# Recognising a winged helix-turn-helix surface with a minibinder

A protein surface that mixes exposed hydrophobic groups with charged ones poses a chemical problem: a partner has to cover the former without leaving the latter stripped of water and unpaired. The target here, a bacterial winged helix-turn-helix domain-containing protein, presented such a surface to a helical minibinder of 81 residues. All structures and binding outcomes described here were predicted by computation, not measured.

Target sequence: MDPTPTDKKEKKEAMKKLRRSRSIWIKKASATVKSQKKSLKSIKEQLEKGAGTIPELADAIGMPTHEVLWFMAALKKYGEIVEAEKDGGYFRYALTENVSHKES

Starting binder: GEEEVRSFARDLRPVWPAGMRRMFVRMALAQGLSPEEARRYADRLVRYLAGMSDIERARRILAMLEENGFERLLREAARAQ

Predicted starting complex, target first:
Amino acid sequence: MDPTPTDKKEKKEAMKKLRRSRSIWIKKASATVKSQKKSLKSIKEQLEKGAGTIPELADAIGMPTHEVLWFMAALKKYGEIVEAEKDGGYFRYALTENVSHKES
Amino acid sequence: GEEEVRSFARDLRPVWPAGMRRMFVRMALAQGLSPEEARRYADRLVRYLAGMSDIERARRILAMLEENGFERLLREAARAQ
């Protein structure tokens, strides 16, 4: 008959631990978002110096290429960068504010 | 549009799958998942996306930037497997 009273207490304590564990990871997720904002700022500062391809930006900033790719995709989705010209197999990207874009 | 997807597909090629796996782990951690859960979800997504063409893979990864896009893709991958 151990499973009924002890099992419920153990399940209740396990759920409390799980909620607290998730709270810790959620707070670490907030720190991750703050770090992402810093990475985005670094990318924008580099683009202020001129248009660049993703590998060029990664080298200049010292950021892994897969991170640059992801953050550039986000910046493009929100209209902060545009594809300027092609350099070999890669597009060069520029800040929208630095390029006269087709206006409709 | 389709040109955006093609451009992303080209830029994705040199970092697929290892680099994108790392980003999937980071996205899962950002949602409050444990490191072990994050790795499991990332592996599932990579396996699911690996069966797609370069263009379709790029389209699906770009869609993850939409609200709840990561969770939707995870559920889709789970159903397919």

Each step made one edit to the binder in the current lead, the best design up to that point, and was judged against that lead.

## The helical face and its margins

The first step, p.Leu65Glu in helix 4, underperformed the starting design in silico by a wide margin. Leucine had rested against target Trp70, Ala73, Ala74 and Lys77, whereas the variant could not be placed reliably. A carboxylate was probably a poor match for this largely nonpolar patch.

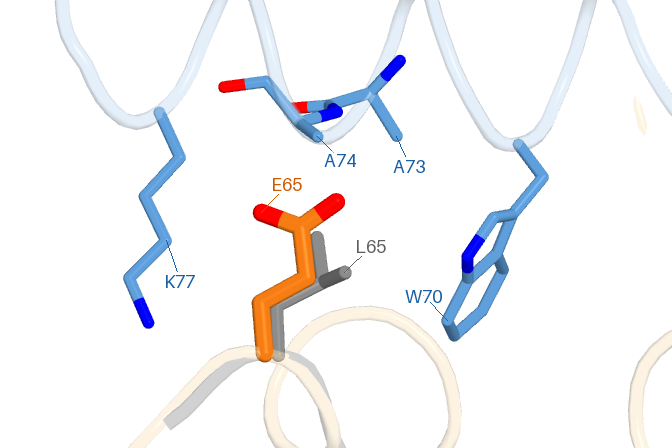
The p.Leu65Glu variant is laid onto the earlier pose, with the old side chain gray, the new one orange and target Trp70, Ala73, Ala74 and Lys77 blue. Each close-up shows one of several predicted models, with close polar atoms joined by dashes; the text follows the consensus of the predictions, so the two can differ.

In helix 1, p.Glu3Gln performed about as well as the current lead and was not kept. Glutamate had only grazed target Phe91, and glutamine found no lasting partner. A new hydrogen bond from binder Arg26 to target Ser35 brought no evident benefit.

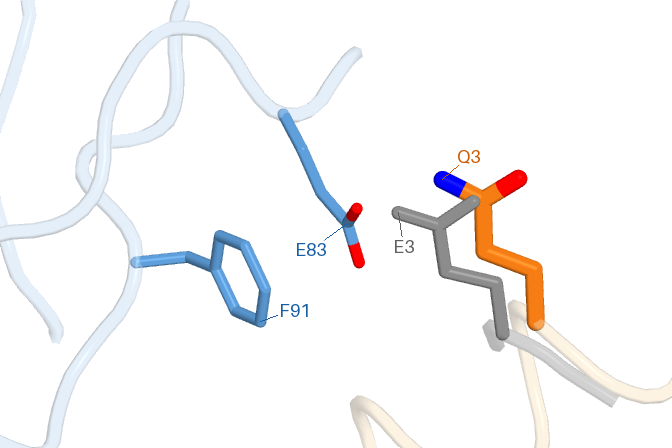
The edit p.Glu3Gln is shown beside target Glu83 and Phe91.

Shortening the neighbouring acid with p.Glu4Asp made no appreciable difference, and the current lead stood. Glutamate had lain against target Lys76, and aspartate formed a salt bridge with it. Competition from water may have limited the value of that ion pair.

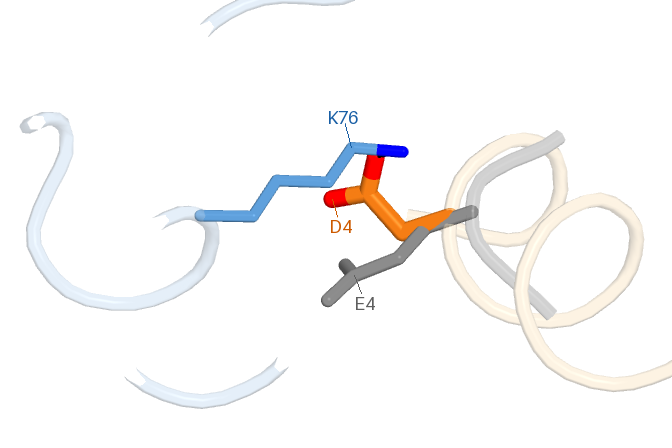
Target Lys76 appears next to p.Glu4Asp.

The helix 3 edit p.Pro35Met came out level with the current lead and was set aside. Proline's contact with target Trp25 disappeared and methionine made no steady replacement, suggesting that this contact contributed little.

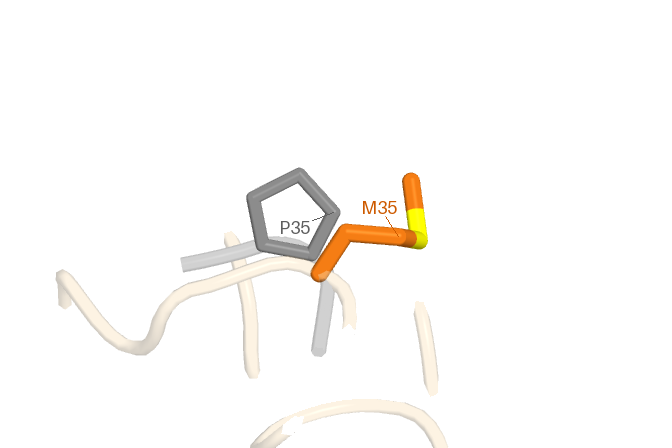
For p.Pro35Met, the old binder is laid onto the new pose, with no target residue near enough to draw.

With p.Met23Glu in helix 2, the design underperformed in silico. Methionine had touched target His66, Glu67 and Trp70, and the variant had no dependable binding arrangement. Placing an acid next to target Glu67 plausibly added repulsion while removing cover from the indole ring.

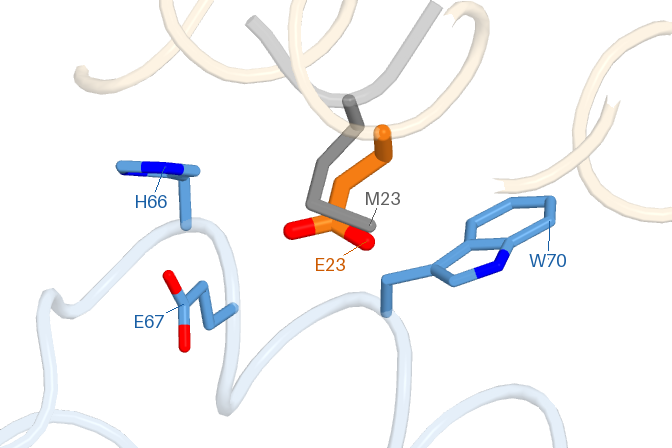
The edit p.Met23Glu is drawn with target His66, Glu67 and Trp70.

Back in helix 1, p.Glu3Thr left performance essentially unchanged and was not adopted. Threonine gave up the glancing contact with target Phe91, consistent with position 3 doing little in this design.

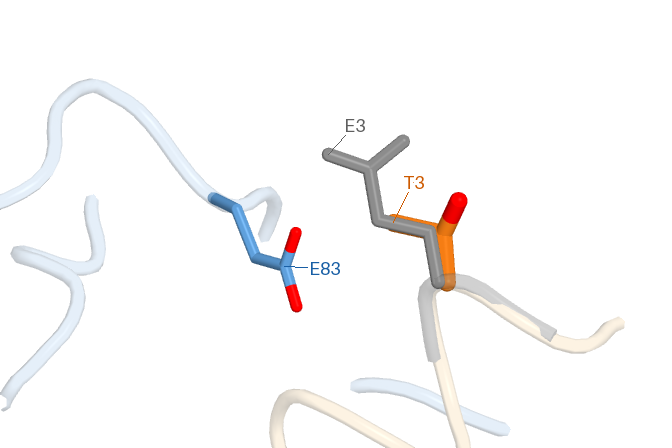
Target Glu83 accompanies p.Glu3Thr, with the old binder laid onto the new pose.

Further along that helix, p.Val15Leu underperformed the current lead in silico. Valine had fitted against target Thr65 and His66, but with leucine the binder's placement became uncertain. Both side chains are hydrophobic, so extra length or different branching was the likelier difficulty.

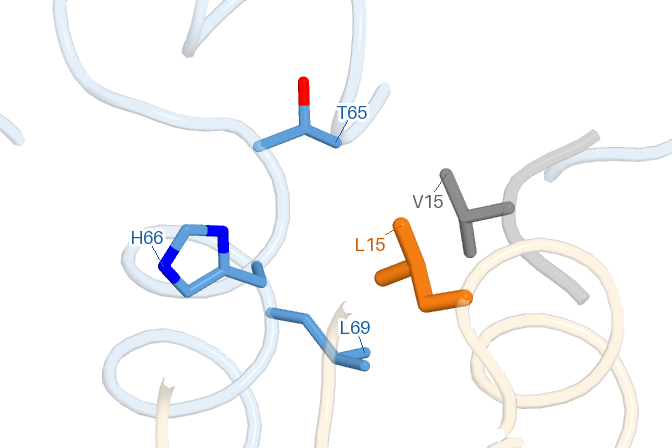
The edit p.Val15Leu appears with target Thr65, His66 and Leu69.

The loop edit p.Gly32Gln roughly matched the current lead, which stayed in place. Glycine had skimmed target Arg22, Trp25, Ile26 and Ala29, while glutamine settled against Ala29. That small added contact apparently counted for little.

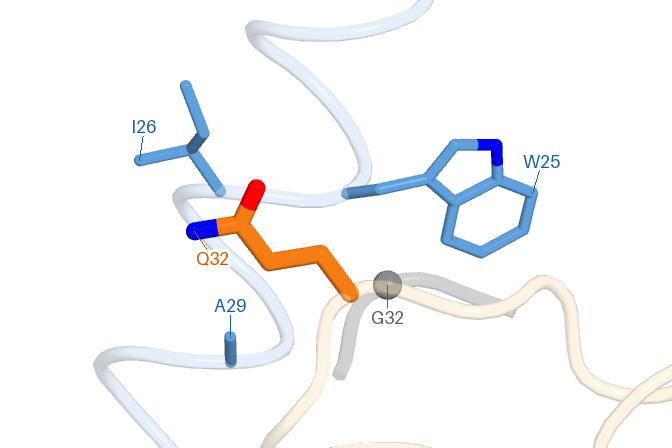
Target Trp25, Ile26 and Ala29 are shown around p.Gly32Gln.

In helix 2, p.Gly19Tyr underperformed severely in silico. Glycine had sat just within reach of target His66, and no convincing complex emerged with tyrosine. The two backbones probably approached too closely here to admit an aromatic ring.

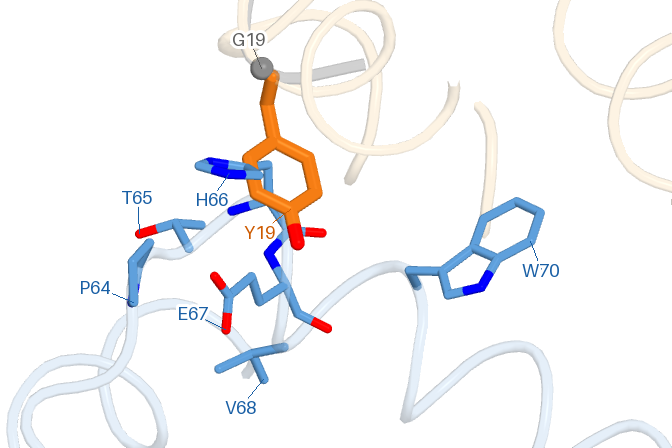
The p.Gly19Tyr variant is laid onto the earlier pose near target residues including Thr65, His66, Glu67 and Trp70.

## Helix 1 and the wing

The helix 1 edit p.Arg10Asn greatly outperformed the starting design in silico and became the current lead. Arginine had hydrogen-bonded to the backbone of target Gly89 in the wing, a hairpin of strands, but had held its positive charge near target Lys86. Asparagine kept the hydrogen bond, removed the charge and lay against target Tyr90.

Nearby, binder Glu3 gained a salt bridge to target Lys86 and packing against Phe91, while binder Glu4 paired with target Lys76. Binder Ser7 and Asp11 lost hydrogen bonds to target Glu83 and Tyr93, respectively, and binder Phe8 left target Ala73. Exchanging repulsion for attraction around the wing's lysine probably outweighed these losses.

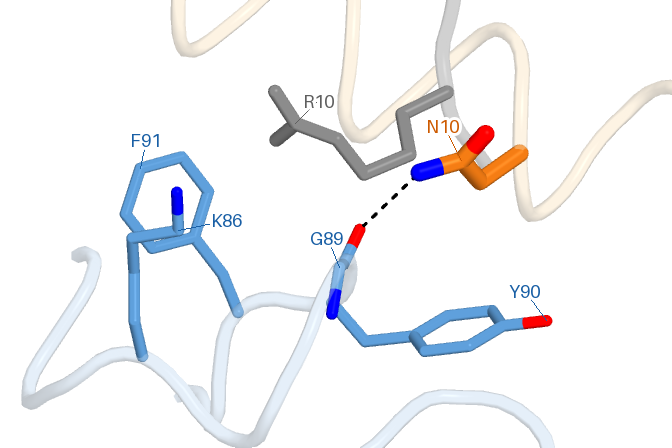
The edit p.Arg10Asn is shown with target Lys86, Gly89, Tyr90 and Phe91.

At the adjacent position, p.Asp11Trp underperformed the new lead in silico. Aspartate had contacted target Ile54, Leu69 and Tyr90. Tryptophan retained these, reached target Thr53 and Pro55, and hydrogen-bonded to Tyr93. Other contacts formed elsewhere, although binder Asn68 lost a hydrogen bond to target Lys77. The broader interface did not explain the poorer result.

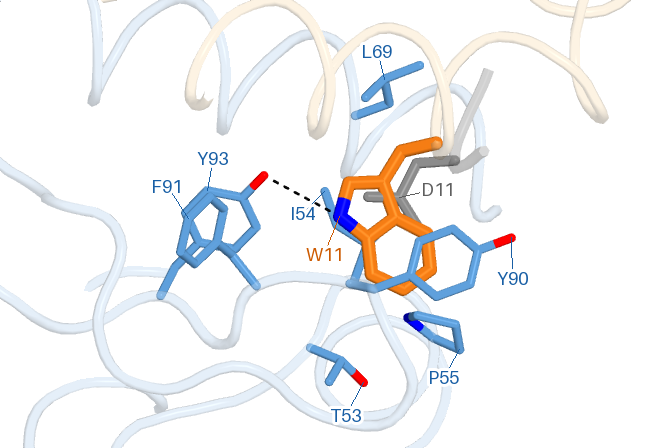
Target residues including Ile54, Pro55, Leu69, Tyr90 and Tyr93 surround p.Asp11Trp.

Removing a side chain with p.Glu4Gly had little net effect, so glutamate was retained. It had formed a salt bridge with target Lys76 while lying near the like charge of target Glu83, whereas glycine merely brushed Glu83 and Phe91. The lost attraction and the relieved repulsion may have cancelled.

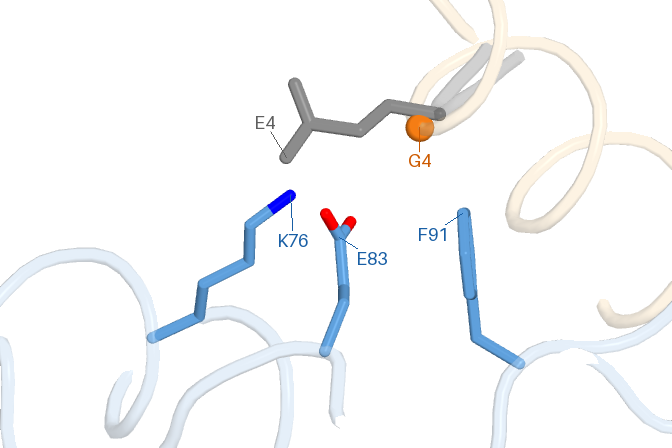
The edit p.Glu4Gly is drawn beside target Lys76, Glu83 and Phe91.

## Along the target's central helix

In helix 2, p.Arg26Pro underperformed heavily in silico. Arginine's salt bridge to target Glu67 vanished, and proline scarcely reached target Thr32. Contacts also shifted along helix 1, where binder Asn10 parted from target Tyr90. Because proline lacks a backbone amide hydrogen, helix distortion may have compounded the lost ion pair.

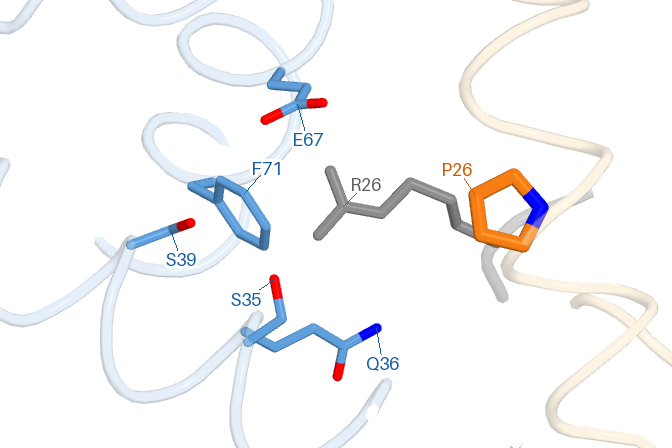
The edit p.Arg26Pro appears with target Ser35, Gln36, Ser39, Glu67 and Phe71.

One turn further on, p.Ala30Ile was on a par with the current lead and was not carried forward. Isoleucine turned alanine's faint contacts with target Thr32, Val33 and Gln36 into proper packing, but this flanking helix seemed to offer little reward.

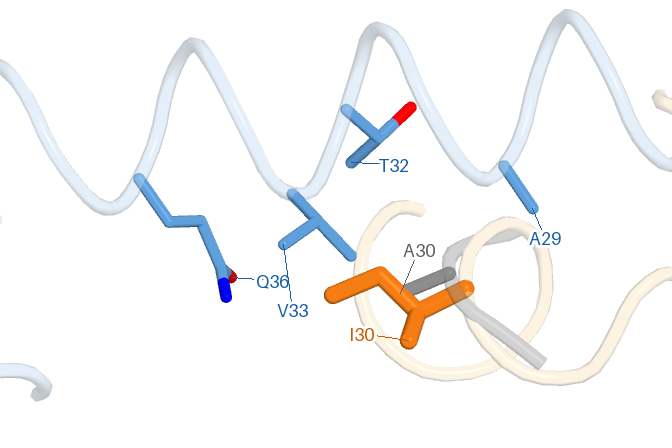
Target Ala29, Thr32, Val33 and Gln36 are drawn around p.Ala30Ile.

With p.Phe8Trp in helix 1, the design outperformed the current lead in silico and replaced it. Phenylalanine had rested on target Leu69, whereas tryptophan spanned both Leu69 and Ala73. The larger ring probably covered this nonpolar stretch more fully, and it also offered an indole NH for hydrogen bonding.

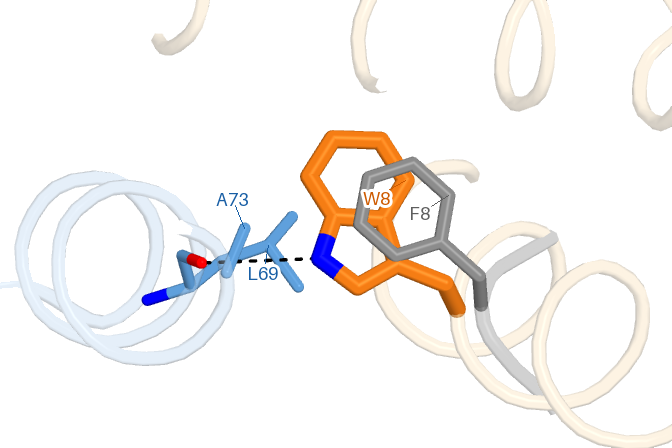
The edit p.Phe8Trp is shown against target Leu69 and Ala73.

The next step, p.Met23Arg in helix 2, outperformed that lead in silico and was carried forward. Methionine had contacted target His66, Glu67, Trp70 and Phe71. Arginine stayed against Trp70 and formed a salt bridge with Glu67. Binder Ile61 and Leu65 gained packing, while binder Met20 and Arg22 lost some. Together with the earlier glutamate result at position 23, this pointed to charge complementarity as the likely cause.

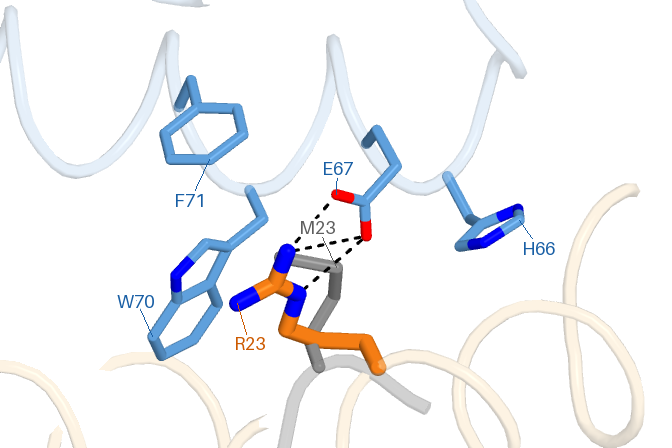
Target His66, Glu67, Trp70 and Phe71 frame p.Met23Arg.

Trimmed by p.Leu65Ala in helix 4, the binder underperformed in silico. Leucine had covered target Trp70, Ala73, Ala74 and Lys77, but alanine reached only Trp70, and new contacts from its neighbours did not compensate. As with glutamate here, the result suggested a need for hydrophobic bulk.

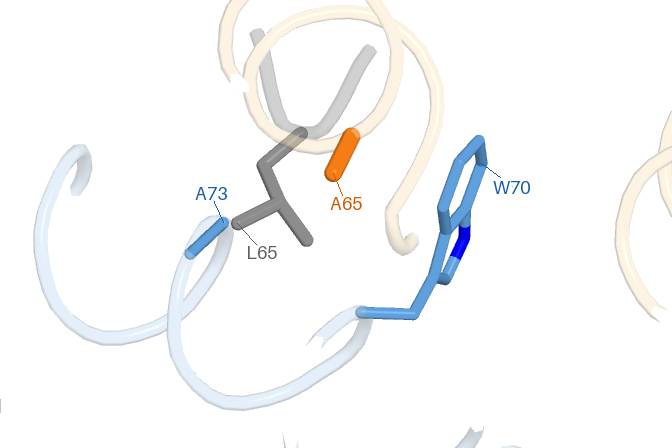
For p.Leu65Ala, the old binder is laid onto the new pose beside target Trp70 and Ala73.

## From the wing's rim back to helix 2

Repeated on the current lead, the helix 1 edit p.Glu3Gln underperformed sharply in silico. Glutamate by now lay against target Phe91 and formed a salt bridge with Lys86, whereas glutamine hardly reached target Glu83. Binder Ser7 also exchanged its hydrogen bond to the backbone of target Phe91 for one to Glu83. The same edit had been harmless in the starting design, probably because the salt bridge appeared only after p.Arg10Asn.

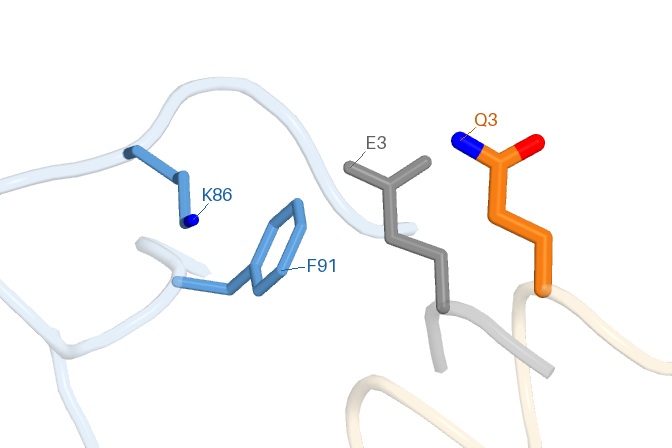
The edit p.Glu3Gln is drawn with target Lys86 and Phe91.

In helix 2, p.Met20Phe underperformed the current lead in silico by a large margin. Methionine had only light contact with target His66, Leu69 and Trp70, yet the phenylalanine variant yielded no trustworthy placement. A rigid ring may not have fitted where a flexible chain could.

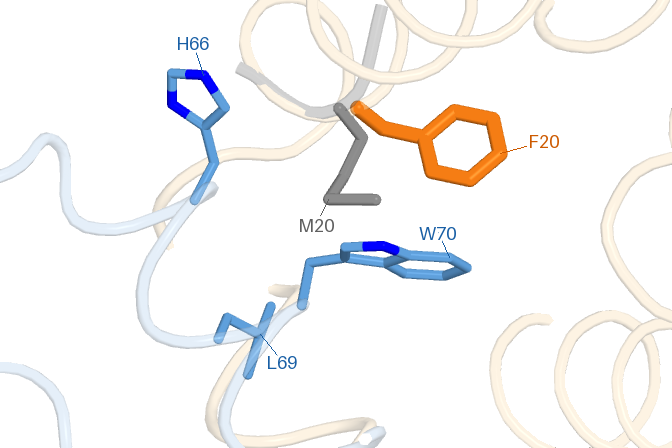
The p.Met20Phe variant is laid onto the earlier pose near target His66, Leu69 and Trp70.

## The interface as a whole

The best design overall carried p.Arg10Asn, p.Phe8Trp and p.Met23Arg. It far outperformed the starting design in silico, and its interface was predicted with confidence.

Final binder: GEEEVRSWANDLRPVWPAGMRRRFVRMALAQGLSPEEARRYADRLVRYLAGMSDIERARRILAMLEENGFERLLREAARAQ

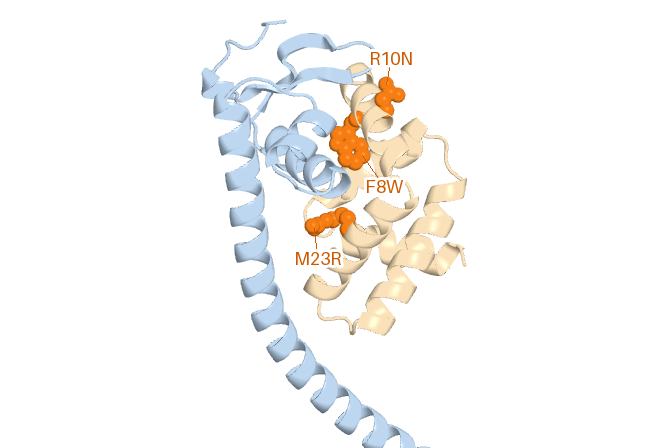
The final complex is shown with the target pale blue, the binder pale orange and the side chains that differ from the start as orange spheres.

On the target's central helix, the predictions favored hydrophobic cover. Binder Trp8 and Leu12 lay over target Leu69, with Trp8 also hydrogen-bonding to its backbone, and binder Met27, Ile61, Met64 and Leu65 gathered around target Trp70. Beside that patch they favored positive charge, with binder Arg23 and Arg26 both pairing with target Glu67. At the wing, they favored a neutral hydrogen-bonding side chain at binder position 10 and, once that was present, an acid at position 3 facing target Lys86.

The predictions disfavored larger side chains at binder positions 11, 15, 19 and 20, an acid at 23 or 65, a small side chain at 65, and proline at 26. They were largely indifferent to the edits tried at binder positions 4, 30, 32 and 35, so matching charge and shape counted for more than simply adding contacts.